Notebook on a 75-residue minibinder against an mRNA interferase

The target was an mRNA interferase, an enzyme that cuts messenger RNA; the chain used may be one domain of it. Everything below, structures and outcomes alike, was computed, and no binding was measured. Each candidate carried one edit to the running best, and an edit was carried forward only if the new design scored above it.

Target sequence: MRRGEVWVAQLNPNRGSEIGKIRPVLVIQADELTAVGDNPIIVLPITTQIYPSFKRWRISLPARDRLLKDGQIIVDQPRAIDRSRFGEGPLTTLTTDELASVEKSLKAVMGMW

Starting design: PNVDTMGAGDAYDHLSLLHDAAARLARQPGKRPRALALQERINPLMMQLLSQRTDEMSPAQKQAFREIERDYRAL

In silico complex, binder last:
């Protein structure tokens, strides 16, 4: 797993308003931290249930490679998940421009303007 | 929706909605065991459909999808 890769993950069980289910996730954790080997992986959930209304803090990700459906990256719900929750991947990898857009939105969500 | 022509991505989306609906039904004590059991059958199929390299469902996947829909409607 590397930063910018999309993987299948199991987010169940979830609590409250947390996003759950088995879904694609974007790895946003620094590769240096991932290389430590014992720690959880910080991800952003991806939904394939795209509503036509405006959704704040979502970034479109077109279907490509092994990602079969268009998705939206849910930038305001970062999760640290155990490595055992990861399934198949990478389904695709974000381009430099796509990852830069995610990073900009994530900084805003985190108050790091 | 016609299961025989449904792709794996569309099947995943439908199962995702059924999983949410089952989670809501699981909050009712009289429905909880059956709703949780349904989610446990949905989970491996969702994993398969997201993990496979083709948009085509196998006959076994189509059958599992039909049985899940039928059992959801019976809740």
């Amino acid at each position: 797993m590397r930063r910018g890769e999309v993987w299948v993950a199991q987010l169940n069980p979830n609590r409250g308003s947390e996003i759950g289910k088995i879904r694609p996730v974007l790895v946003i954790q620094a590769d240096e931290l991932t290389a430590v080997g014992d720690n959880p992986i910080i991800v952003l959930p991806i939904t394939t249930q795209i509503y036509p209304s405006f959704k704040r803090w979502r970034i479109s990700l077109p279907a490509r490679d092994r990602l079969l459906k268009d998705g939206q990256i849910i930038v305001d719900q970062p999760r640290a998940i155990d490595r055992s929750r990861f399934g198949e991947g990478p389904l695709t990898t974000l381009t430099t421009d796509e990852l830069a857009s995610v990073e900009k939105s994530l900084k805003a969500v985190m108050g790091m303007w | 929706p016609n299961v025989d022509t449904m792709g794996a991505g569309d099947a995943y989306d439908h199962l995702s909605l059924l999983h949410d609906a089952a989670a809501r039904l699981a909050r009712q004590p009289g429905k909880r065991p059956r709703a949780l059991a349904l989610q446990e059958r949905i989970n491996p199929l969702m994993m398969q459909l997201l993990s496979q390299r083709t948009d085509e469902m196998s006959p076994a996947q189509k059958q599992a999808f039909r049985e899940i829909e039928r059992d959801y409607r019976a809740l």

The starting design laid two helices and a short loop against the target. On helix 1, D10 and D13 formed salt bridges with target K69, D20 formed one with target K21, and the side chain of Y12 hydrogen-bonded to the backbone of target I22. On helix 2, M47 and L50 covered a greasy patch around target V8, I22 and P24. Past that helix, the loop residue R53 lay against target R66, a like charge.

The first candidate was D20W. D20, near the end of helix 1, packed against target K21 and paired with its charge. Computed binding went down, and D20 stayed. W20 made only slight contact with K21, although binder R32, Q39 and E40 picked up new contacts with target S17 and I19. The likely reason is that tryptophan has no negative charge to offer a lysine, and the contacts gained elsewhere did not make up for it.

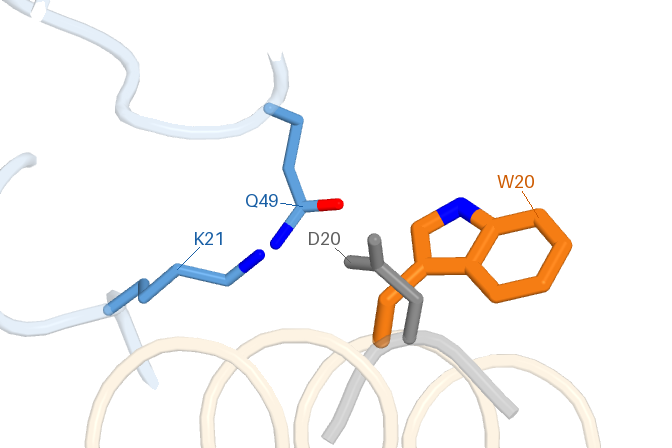
D20W, with the old side chain in gray, the new one in orange and target residues K21 and Q49 in blue. Here and below, any dashes link polar atoms that lie close in one sampled model; some don't hold up in repeat predictions, and the text doesn't count them.

Next came L50N, in the middle of helix 2. L50 packed on target V8, I22, R23 and P24, a largely greasy surface. The candidate scored far below the running best and was dropped. The model gave no pose for it that could be trusted, so there were no new contacts to read. Asparagine is polar and shorter on its greasy side, which probably suits this patch poorly.

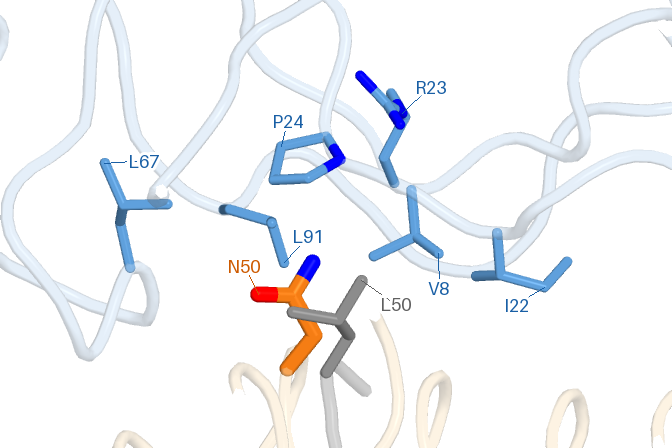
L50N, shown with target residues V8, I22, R23, P24, L67 and L91.

S16G followed, on the face of helix 1 that looks toward target K21 and Q49. The serine side chain hydrogen-bonded to both, and its backbone made a further hydrogen bond to K21. Computed binding went up by a large margin, so G16 was carried forward. Glycine kept only a light touch on K21, so the listed contacts do not explain the gain. Its small size may have eased a tight spot, but that is a guess.

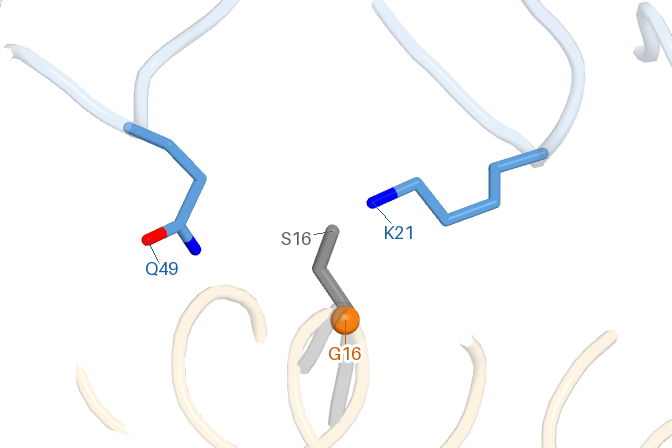
S16G, shown with target residues K21 and Q49.

With G16 in place, the next candidate was G9W, at the start of helix 1. G9 had no side chain to offer and only grazed target K69. The new design was superior by the score, a plain step rather than a large one, and W9 joined the running best. The tryptophan packed on target P24, T48, L67, L68, K69 and L91, and binder D55 now packed on L68. A broad aromatic ring probably filled greasy surface that glycine had left open.

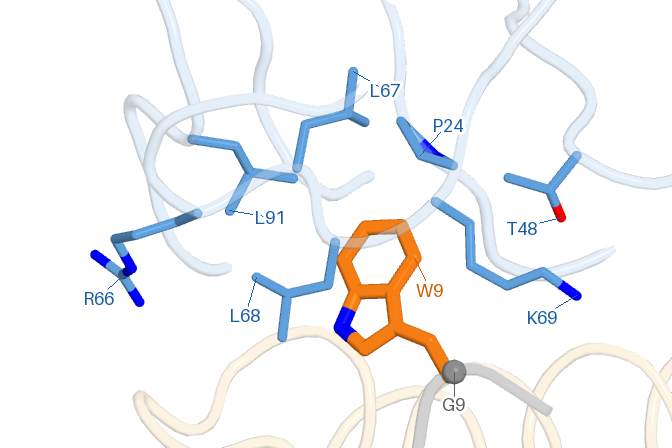
G9W, shown with target residues P24, T48, R66, L67, L68, K69 and L91.

L50R returned to the middle of helix 2, where L50 still packed on target V8, I22, R23 and P24. By the score it was far inferior to the running best, and leucine was kept. Again there was no trustworthy pose. Arginine would bring a positive charge to a greasy patch that already includes the positive R23, a likely mismatch.

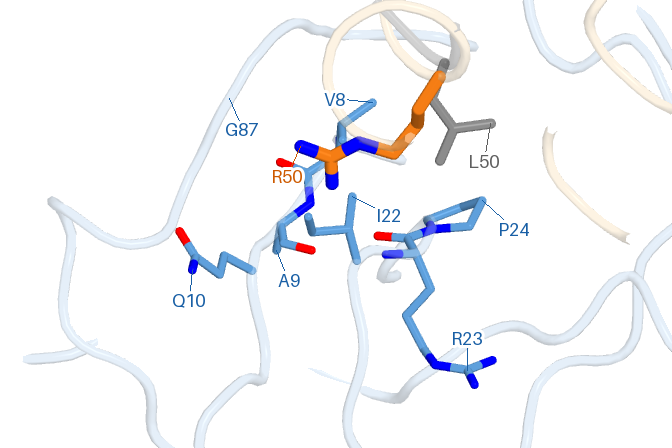
L50R, laid onto the earlier design's pose, with target residues V8, A9, Q10, I22, R23, P24 and G87.

D13Q changed a busy residue on helix 1. D13 hydrogen-bonded to target T48 through its side chain and to Q49 through its backbone, and it packed on K69 while forming a salt bridge with it. Computed binding fell a long way, and D13 stayed. Q13 still packed on K69 and hydrogen-bonded to the backbone of T48, but the salt bridge and the bond to Q49 were gone. Contacts by Y12, D20 and N43 were lost too, while R27 and L36 gained some. Losing the negative charge beside K69 is a probable cause, though the shifts elsewhere blur the picture.

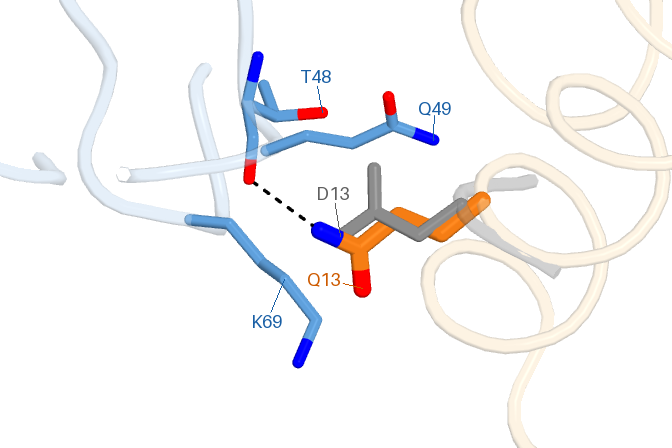
D13Q, shown with target residues T48, Q49 and K69.

M46F was on helix 2, where M46 made only light contact with target K21 and I22. The candidate scored far below the running best, and methionine was retained. No reliable pose came back, and so slight a set of old contacts does not explain so large a drop. Phenylalanine is bulkier and more rigid than methionine, so poor fit is possible.

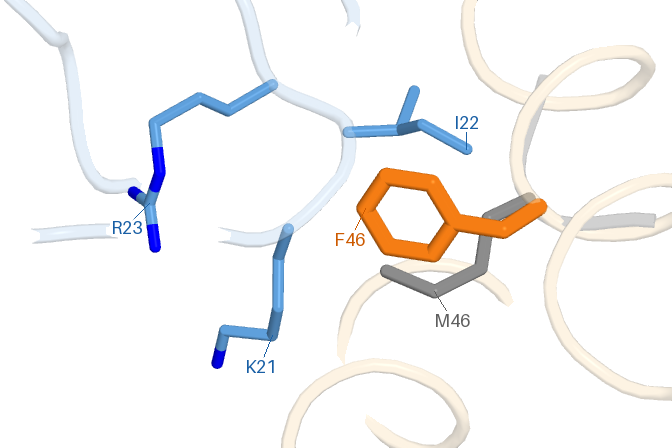
M46F, laid onto the earlier design's pose, with target residues K21, I22 and R23.

L17E put a charge on helix 1 where L17 had packed on target Q49. This proved far inferior by the score, and the edit was not kept. E17 only brushed against Q49. Glutamate is charged and Q49 is neutral, so the edit probably gave up greasy packing without gaining a charge partner.

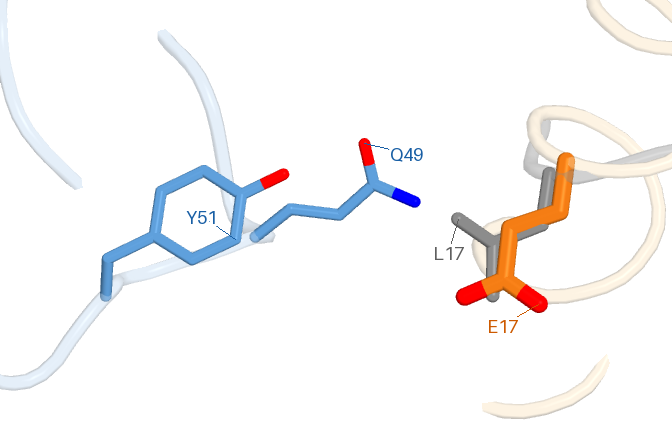
L17E, shown with target residues Q49 and Y51.

H19D was one turn or so from the end of helix 1, where H19 packed on target K21. Computed binding went down, though not drastically, and histidine stayed. D19 made only faint contact with K21 and N12, and the packing of D20 on K21 and the hydrogen bond from N43 to N12 both disappeared. The shorter side chain likely covered less of the lysine, and its negative charge did not make up for that.

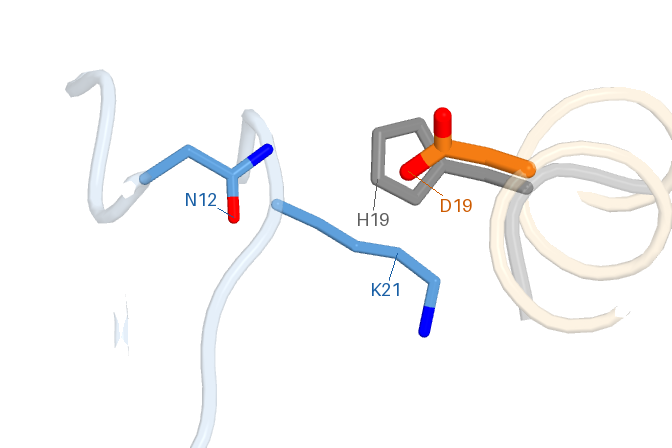
H19D, shown with target residues N12 and K21.

W9F tested a smaller aromatic at the position that now held tryptophan, which packed on target P24, T48, L67, L68, K69 and L91. The candidate scored far below the running best, so W9 remained. F9 packed only on L68 and K69, and D55 lost its hold on L68. Being aromatic was evidently not enough in the model; the larger surface of tryptophan probably mattered.

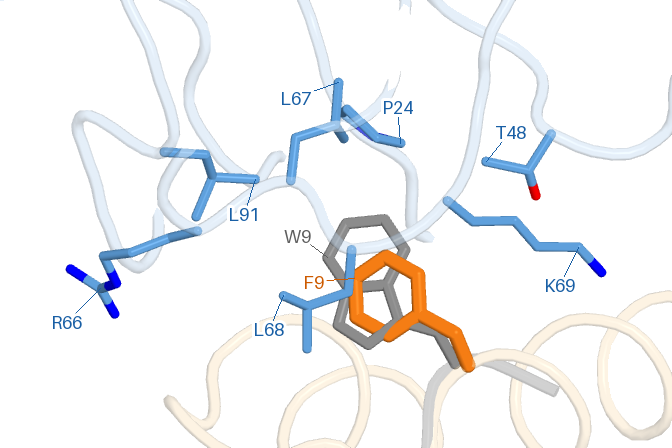
W9F, shown with target residues P24, T48, R66, L67, L68, K69 and L91.

R53Y replaced the arginine in the loop after helix 2, which packed on target R66 despite the like charge. One might expect relief from removing that clash of charges, yet computed binding dropped sharply and R53 was kept. Y53 still packed on R66. The contacts therefore give no clear reason for the loss.

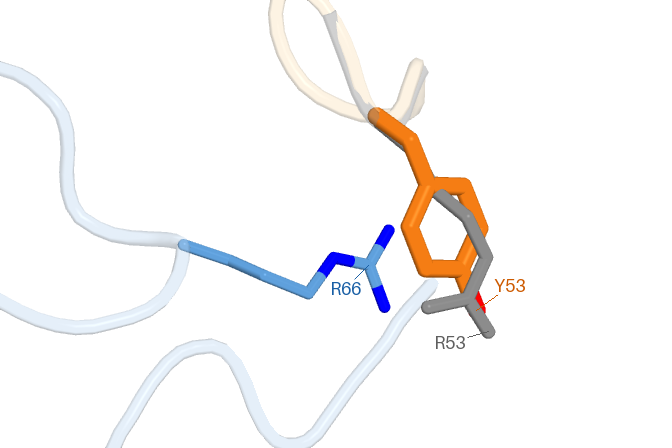
R53Y, shown with target residue R66.

R53K kept the positive charge at the same spot, where R53 packed on target R66. By the score this candidate was level with the running best, and with no gain to carry forward, arginine stayed. K53 touched R66 only lightly. Close packing on R66 therefore seems not to be what counts here, and a positive charge may be.

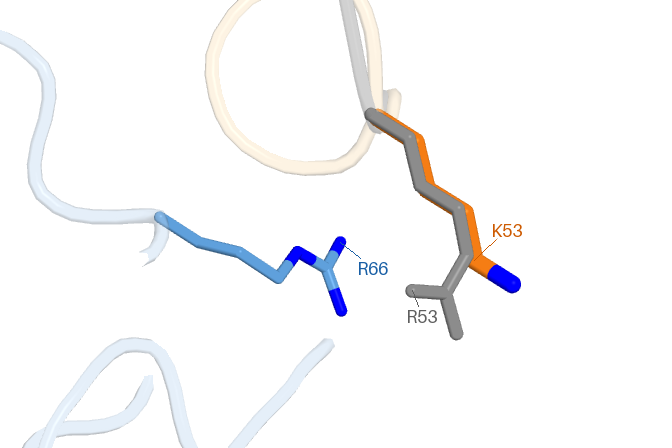
R53K, shown with target residue R66.

M47Y was on helix 2, where M47 packed on target V8 and I22. Computed binding was essentially unchanged, and the running best kept its methionine. Y47 held both contacts and also packed on G87. Tyrosine's ring is probably greasy enough to stand in for methionine, but the added contact brought no predicted gain.

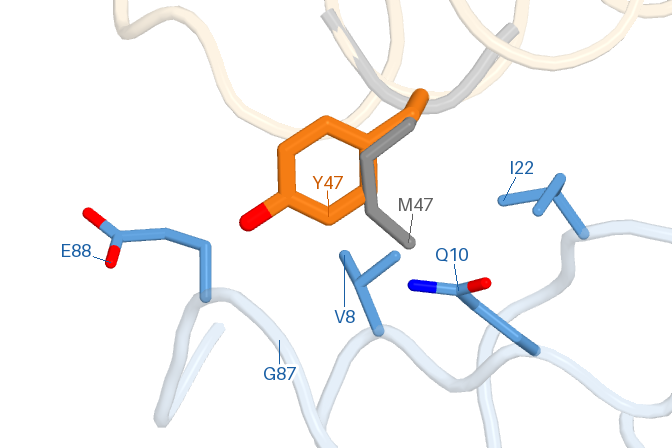
M47Y, shown with target residues V8, Q10, I22, G87 and E88.

D10Y altered the residue next to W9 on helix 1, where D10 formed a salt bridge with target K69. The edit was far inferior by the score and was discarded. The model offered no dependable pose. Tyrosine cannot supply the negative charge that paired with the lysine, which probably accounts for at least part of the loss.

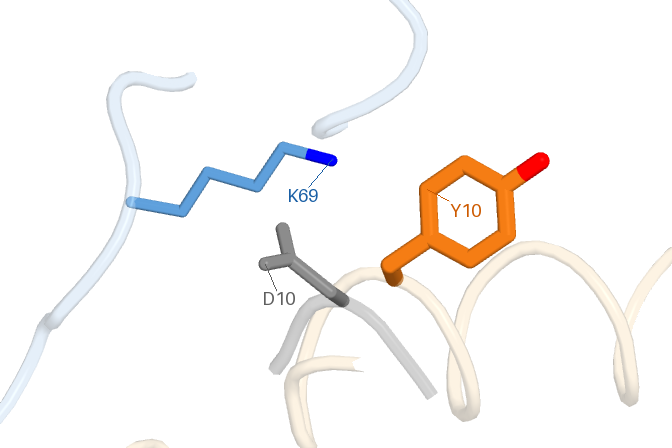
D10Y, shown with target residue K69.

N43Y changed the start of the helix 2 contact surface, where N43 hydrogen-bonded to target N12 and packed on I22. Computed binding went down steeply, and asparagine was retained. With no confident placement for Y43, the cause is uncertain, but a much larger side chain may not fit where asparagine did.

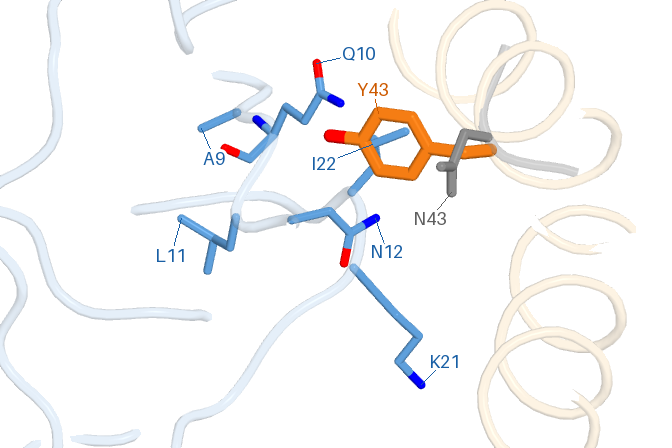
N43Y, laid onto the earlier design's pose, with target residues A9, Q10, L11, N12, K21 and I22.

H19Y came back to the histidine that packed on target K21. The candidate scored about even with the running best, which was left as it was. Y19 still packed on K21, and its side chain hydrogen-bonded to the backbone of I19, G20 and K21. An aromatic ring at this position probably preserves the packing on the lysine, yet the extra hydrogen bonds earned nothing by the score.

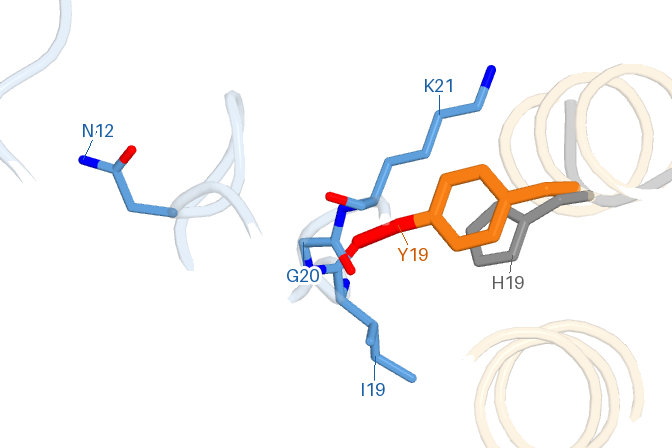
H19Y, shown with target residues N12, I19, G20 and K21.

R53V put a short greasy residue in the loop, in place of the arginine that packed on target R66. It scored far below the running best, and R53 stayed. V53 only skimmed R66 and L68. Like tyrosine, valine lacks the positive charge that arginine and lysine share, which fits a need for charge here, though the contacts show no partner for it.

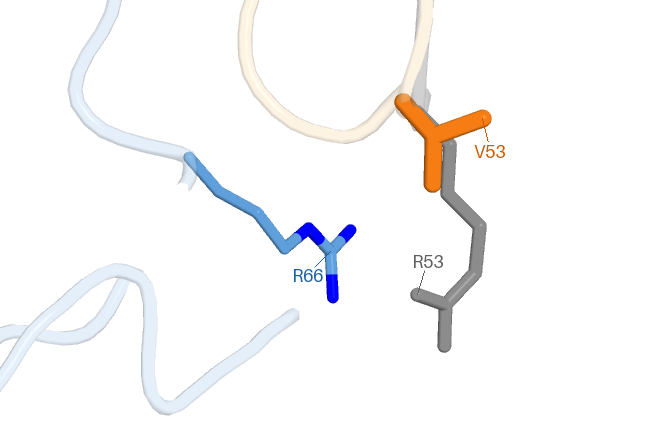
R53V, shown with target residue R66.

The overall best was thus the starting design with S16G and G9W. It scored far above the start in computed binding, and its interface was predicted with confidence.

Final design: PNVDTMGAWDAYDHLGLLHDAAARLARQPGKRPRALALQERINPLMMQLLSQRTDEMSPAQKQAFREIERDYRAL

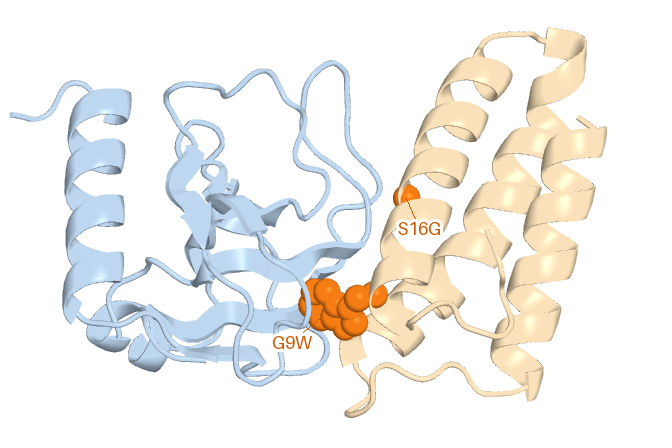
The whole final complex, with the target in pale blue, the binder in pale orange and the side chains that differ from the start as orange spheres.

Taken together, the predictions favor a binder that meets this target with both greasy surface and well-placed negative charge. At position 9 they favor tryptophan, whose breadth covers target P24, L67, L68 and L91; phenylalanine fell well short. At 10 and 13 they favor aspartate facing K69, and at 20 aspartate facing K21. At 16 they favor glycine over serine, for reasons the contacts leave open. Position 17 wants a greasy residue rather than a charged glutamate. At 19, histidine and tyrosine did equally well against K21, while aspartate did worse. On helix 2, position 50 calls for leucine on the patch of V8, I22 and P24, and polar or charged replacements there are best avoided. Position 47 accepts methionine or tyrosine, whereas 43 and 46 did not tolerate the larger aromatics tried. At 53 the predictions favor arginine or lysine, even beside the target's own R66, over tyrosine or valine. More contacts did not reliably mean better computed binding: M47Y and H19Y added some without gain, and S16G lost some and rose.